The target was a RidA family protein.

Target sequence: MPADRTPVTAQGAPRPGGPYSHGIRTAGPLLFLAGQVPIDPATNQQVGGPIEQQAGQALENLRTVAAAAGGRLEDAVSVRVFLADMADFPALNEVYRRYFAEPFPARTTIQSNLPGFAVEIDAVIALPPEAT

Starting minibinder sequence: LSREERMRAKQYKQDQRVLDAYLEVLRDTGAEGDYAHAAELVDEIETFIEWVAINNPGLAAEFARRLAGTVEEIKRAAQ

This is the structural model for those sequences.
Amino acid sequence: MPADRTPVTAQGAPRPGGPYSHGIRTAGPLLFLAGQVPIDPATNQQVGGPIEQQAGQALENLRTVAAAAGGRLEDAVSVRVFLADMADFPALNEVYRRYFAEPFPARTTIQSNLPGFAVEIDAVIALPPEAT
Amino acid sequence: LSREERMRAKQYKQDQRVLDAYLEVLRDTGAEGDYAHAAELVDEIETFIEWVAINNPGLAAEFARRLAGTVEEIKRAAQ
Repeated sequence: MPADRTPVTAQGAPRPGGPYSHGIRTAGPLLFLAGQVPIDPATNQQVGGPIEQQAGQALENLRTVAAAAGGRLEDAVSVRVFLADMADFPALNEVYRRYFAEPFPARTTIQSNLPGFAVEIDAVIALPPEAT
Repeated sequence: LSREERMRAKQYKQDQRVLDAYLEVLRDTGAEGDYAHAAELVDEIETFIEWVAINNPGLAAEFARRLAGTVEEIKRAAQ
């Protein structure tokens, strides 16, 4: 059975300003992922360059951890994005769309001081229901 | 400048930089011929502009003119 993810529609909420839902309801089970930064796991070195490359690496790292637990990154219900510079927000959203689709996870994005990274991302993943 | 004036100036500069980045993505999307996604980006940029307008309607009006100019640029290149 697929992971349970139901978007919340709220008539009085502001229009979303990006690829996110205001809320996602789920019955679980849930997988909580630690934040990932743009470290290439093959070399254990920082990936630099434009935000597209850095966000891509962080998202790939999340996908790897989700898969190890039997989950899929595209089944995220909640995502937090930390950007060193909010001017990276539009380009971040373009990379983000390659990893997620409607219904998009709920998301918070903020500007934060990061030690040499352009981005850090964490997620909560809905897992398929356990067989009973 | 007072603390409030410094904070407003910082937000103004950040909003300018965010719009610059949005318009760059929009131009790149149009150059790739992905007009369906370009239309989605225009909607997202309009939403951002509406948020700017809450506290700075003059800046939002400037941003709307810049968006319209970029859209016209894309339309001309698509001929």

All structures and outcomes here were computed predictions, and none was confirmed by experiment.

The first candidate carried Y22W, in the binder's first helix, where tyrosine rested against target F89 and P90. With Y22W installed, the design was predicted to be a better binder. Tryptophan kept both partners, and binder E44 gained contact with target G17. The larger ring probably covered this nonpolar patch more fully. This candidate became the current lead.

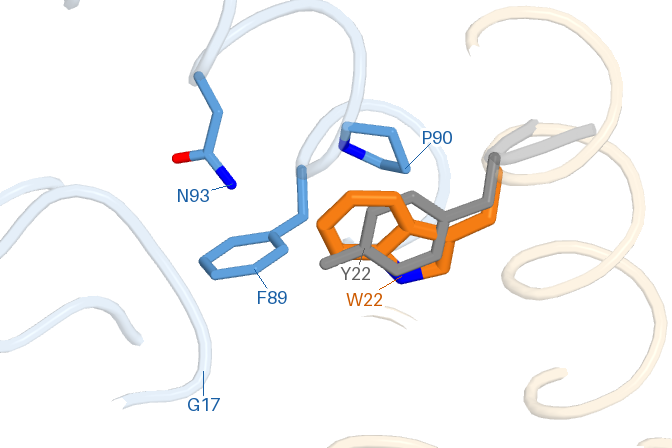
Y22W, with the old side chain in gray, the new one in orange, and target G17, F89, P90 and N93 in blue. These views use one predicted model apiece and draw its polar contacts as dashes; the text goes by what most predictions agree on, which may be fewer bonds.

Q14F replaced a first-helix glutamine that hydrogen-bonded to target D85 and Q111. The edit seemed to diminish predicted affinity sharply and was dropped. Phenylalanine lay against target M86, while binder V18 lost its contact there. A ring with no polar groups could not replace the hydrogen bonds, and it may also have crowded out its neighbor.

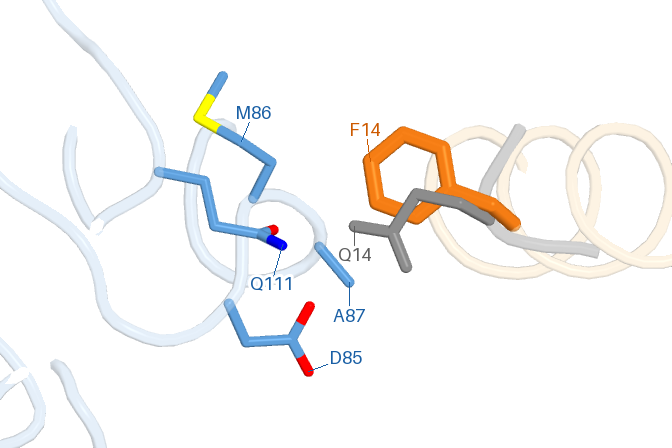
Q14F with target D85, M86, A87 and Q111.

In the second helix, D43E lengthened an aspartate that only grazed target R15. When it was applied, modelled binding was essentially unchanged, so the current lead stood. Glutamate found no lasting partner, suggesting that extra reach alone did not secure a salt bridge.

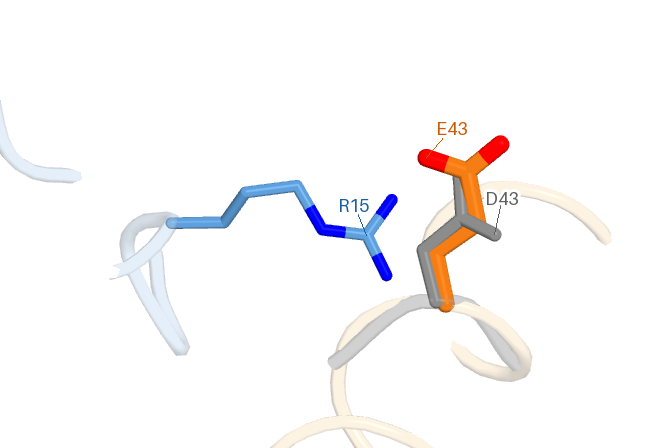
D43E beside target R15.

E40Q removed the charge from a second-helix glutamate with no consistent target contact. The result was predicted to be an equivalent binder and was not kept. Glutamine brushed target R97, apparently too lightly to matter.

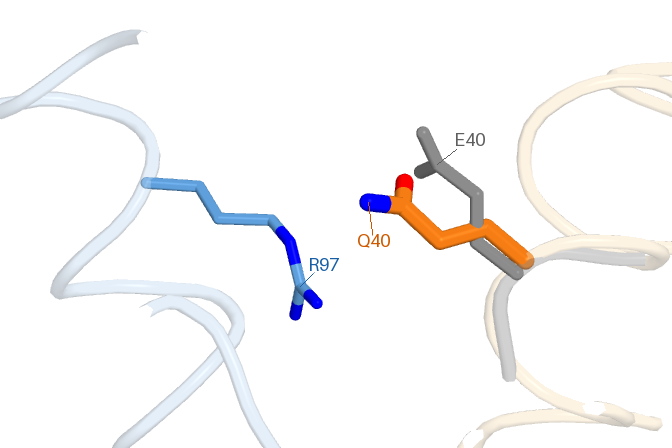
E40Q beside target R97.

E46W put a bulky ring in place of another second-helix glutamate that lacked a regular partner on the target. It seemed to leave computed affinity intact and was set aside. Tryptophan did not engage the target either, so its added surface presumably went unused.

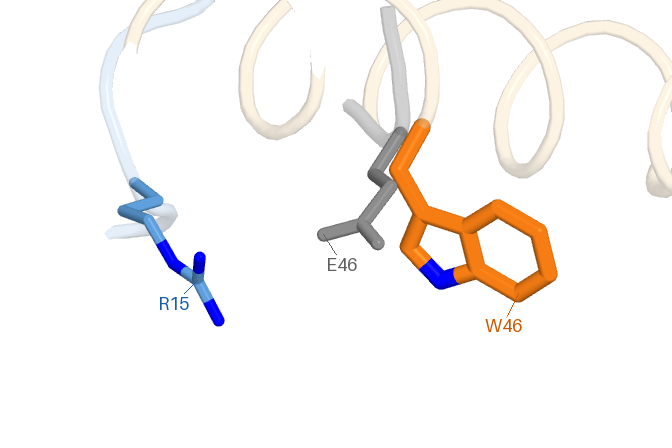
E46W with target R15.

V25W enlarged a first-helix valine seated against target P90 and E94. When it was applied, predicted binding weakened greatly, and valine stayed. Tryptophan touched the same residues plus target A91, and binder Q14 gained contact with target M86. These added contacts did not explain the loss, though the ring may have been too large for the helix to sit comfortably.

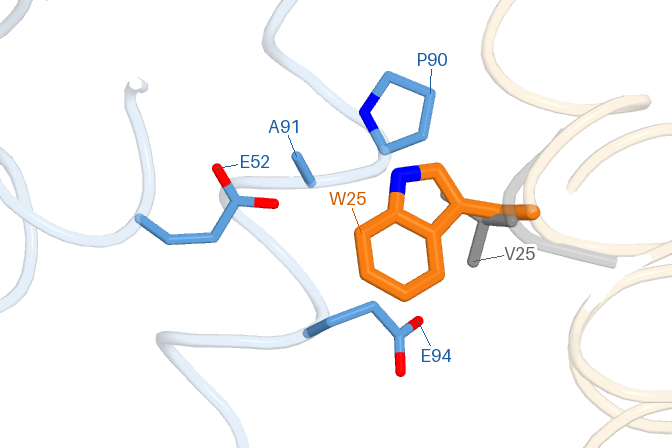
V25W with target E52, P90, A91 and E94.

One turn back, A21L replaced an alanine that lay against target P90. With leucine installed, the candidate was modelled as an inferior binder and was discarded. Leucine met target A87 instead of P90, and target M86 lost binder V18 while gaining binder Q14. The small alanine probably allowed a close approach that leucine disturbed.

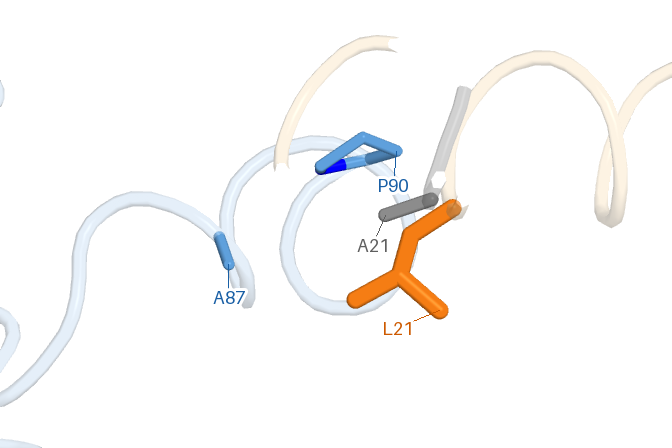
A21L with target A87 and P90.

L41A shortened a second-helix leucine that made only glancing contact with target E94 and R97. The edit cut predicted affinity severely and was rejected. The binder could no longer be placed reliably on the target, so there were no new contacts to interpret. Leucine may have supported the binder's helices or neighboring interface residues, a role its light target contacts would not reveal.

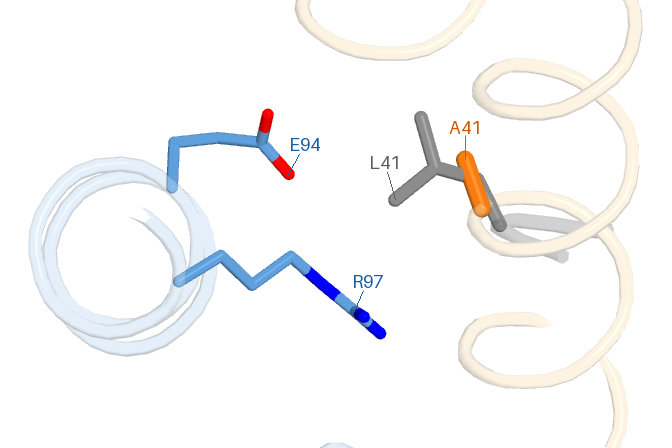
L41A with target E94 and R97.

E46G removed the side chain at binder position 46, where glutamate had no firm hold on the target. When it was applied, expected binding stayed about level, and the current lead remained. Glycine made no stable contact either. Since tryptophan had fared similarly, side-chain size seemed unimportant here.

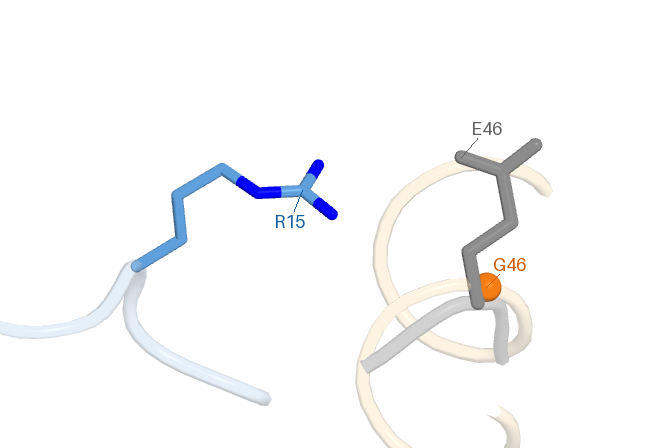
E46G with target R15.

D43I exchanged the second-helix aspartate that skimmed target R15 for a branched, nonpolar residue. With D43I installed, the design was predicted to bind about as well, and the edit was not adopted. Isoleucine touched that arginine just as faintly, suggesting that the negative charge had contributed little.

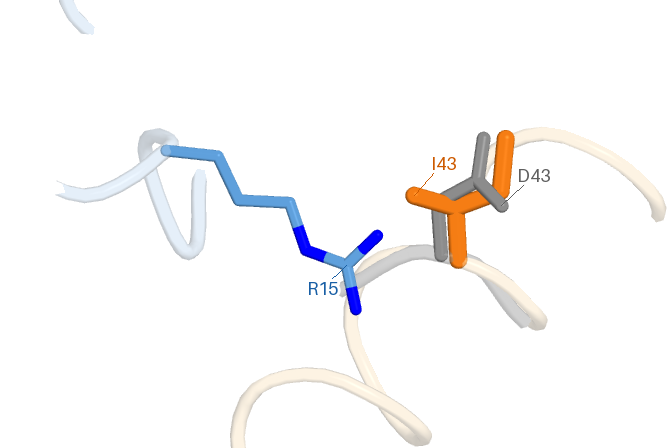
D43I beside target R15.

E50H altered a second-helix glutamate that had formed a salt bridge with target R15 in the starting design but had no persistent contact in the current lead. The edit seemed to preserve modelled affinity and was not carried forward. Histidine also lacked a regular partner, consistent with a dispensable pairing at this position.

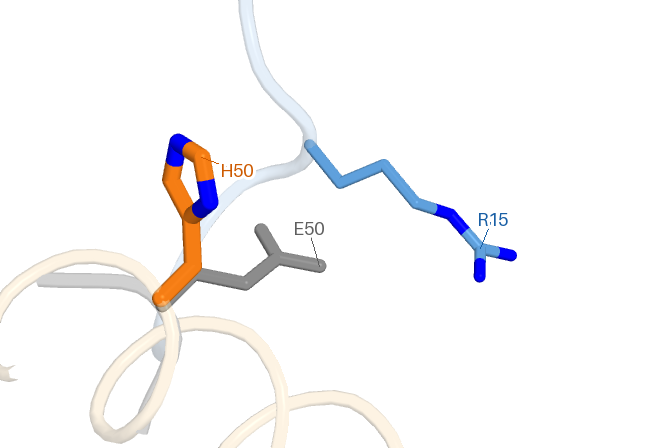
E50H with target R15.

D43T placed a small polar residue where the binder's aspartate lightly met target R15. When it was applied, predicted binding held steady, leaving the current lead in place. Threonine likewise only brushed the arginine. Acidic, nonpolar and neutral polar replacements had now behaved alike, probably because the position lay at the rim of the interface.

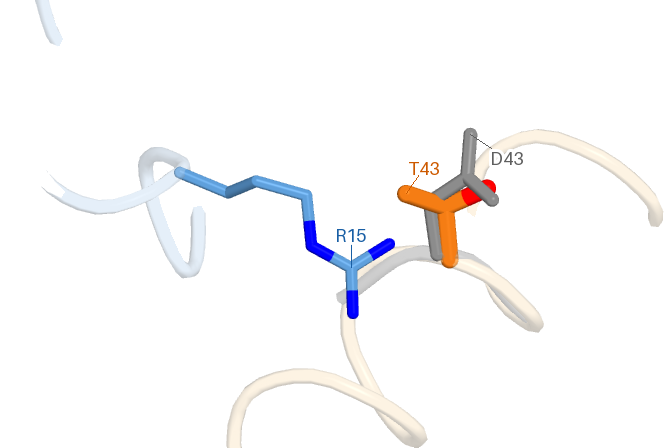
D43T beside target R15.

E44K reversed the charge of a second-helix glutamate that lay over target G17 and G18 and formed a salt bridge with target R97. With lysine installed, the candidate was predicted to be a poorer binder and was dropped. Lysine kept the glycine contacts and hydrogen-bonded to the backbone of target P16. Elsewhere, binder H37 gained a hydrogen bond to target R97, and binder T47 lost contact with target G17. The new bonds apparently did not make up for the missing salt bridge and packing.

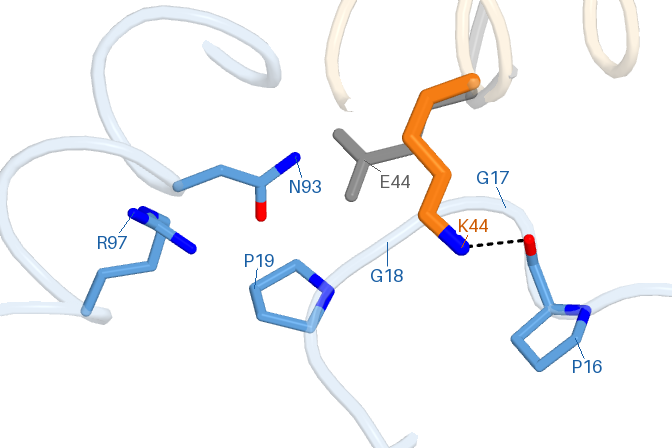
E44K with target P16, G17, G18, P19, N93 and R97.

L41R put a positive charge in place of the binder leucine that grazed target E94 and R97. It seemed to diminish computed affinity, so leucine was retained. Arginine formed a salt bridge with target E94 but sat near the similarly charged target R97. Binder H37 also lost its hydrogen bond to that glutamate and its packing against both residues. Together with the alanine result, this suggested that the position needed nonpolar bulk, perhaps to keep its neighbors arranged.

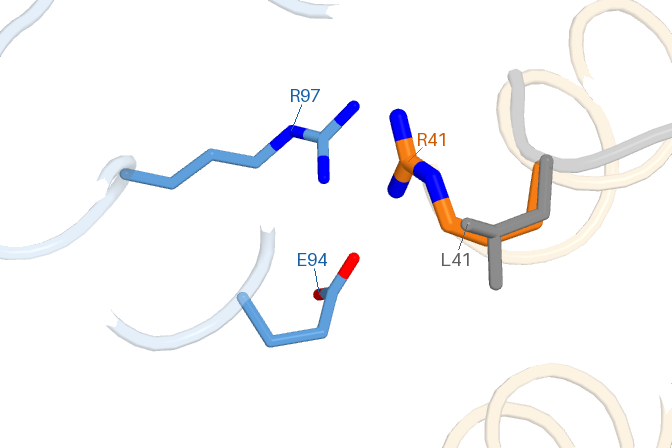
L41R with target E94 and R97.

T47V swapped a hydroxyl for a methyl group in the second helix, where threonine rested on target G17. When it was applied, predicted binding strengthened. Valine lay along target R15, P16 and G17. Because the two side chains were similar in size and shape, the gain probably came from a more nonpolar surface fitting this loop. The candidate, carrying both Y22W and T47V, became the current lead.

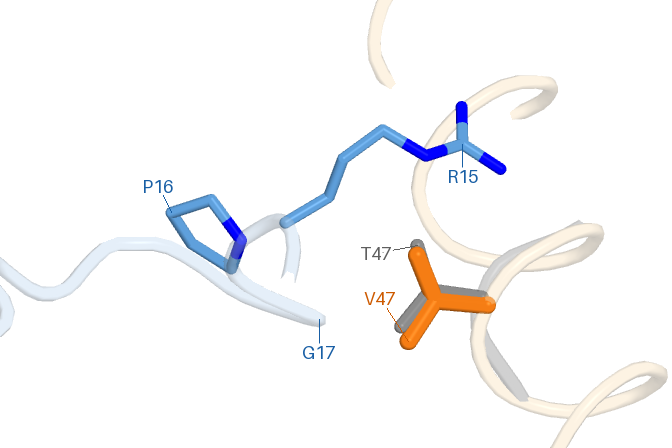
T47V with target R15, P16 and G17.

L19M changed a first-helix leucine that had no sustained contact with the target. With L19M installed, the design was modelled as a comparable binder, and the edit was left out. Methionine also stayed off the interface, where a conservative swap presumably mattered little.

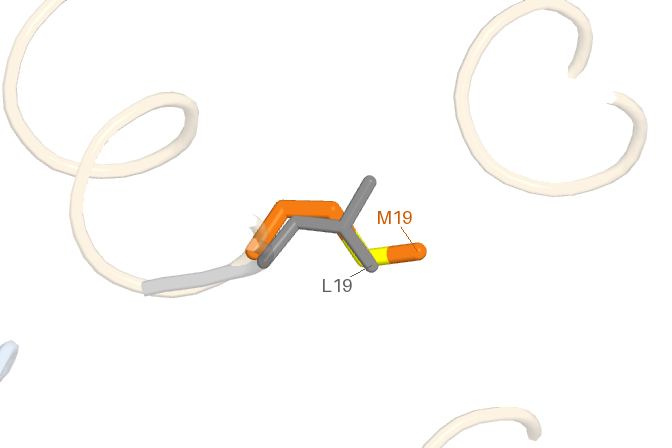
L19M, with no target residue near enough to draw.

Y12R replaced a first-helix tyrosine that likewise had no dependable target partner. It seemed to leave predicted affinity intact, and the current lead stood. Arginine found no partner either, which probably explained why the added charge was tolerated.

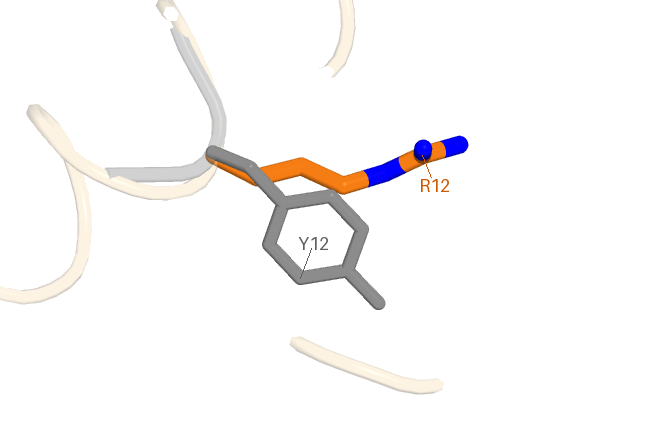
Y12R, with no target residue within drawing range.

The best design overall combined Y22W and T47V. It was predicted to bind better than the starting design, and its interface was modelled with confidence.

Final sequence: LSREERMRAKQYKQDQRVLDAWLEVLRDTGAEGDYAHAAELVDEIEVFIEWVAINNPGLAAEFARRLAGTVEEIKRAAQ

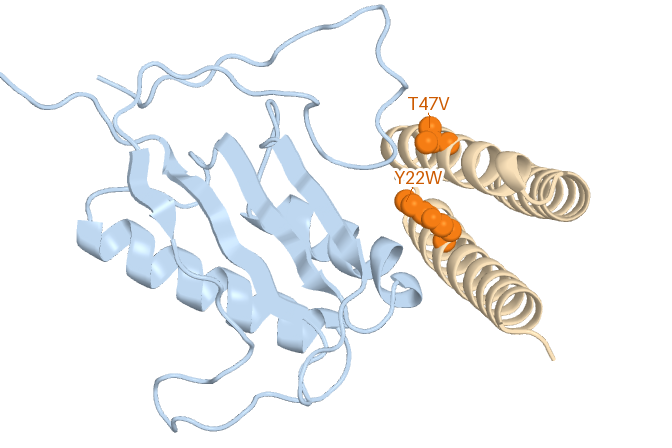
The final complex, with the target in pale blue, the binder in pale orange, and the Y22W and T47V side chains as orange spheres.

On the binder's first helix, the predictions favored a hydrogen-bonding glutamine at 14 for target D85 and Q111, and a large aromatic ring at 22 for target F89 and P90. Nearby they preferred compact side chains, with alanine at 21 against target P90 and valine at 25 against target P90 and E94. On the second helix, they favored leucine at 41, an acid at 44 to pair with target R97, and nonpolar valine at 47 against the target loop from R15 to G17.

Several contacts came from residues that were never edited, so their importance remained untested. Binder R17 paired with target D85 and touched target A87, binder V18 met target M86, and binder H37 engaged target E94 and R97. The salt bridge from binder E50 to target R15 reappeared in the final model, although histidine had been tolerated there. Binder positions 12, 19, 40, 43 and 46 also accepted the edits tried. The predictions argued against adding bulk at 21 or 25, trading the hydrogen bonds at 14 for a nonpolar ring, reversing the charge at 44, and making 41 small or positively charged.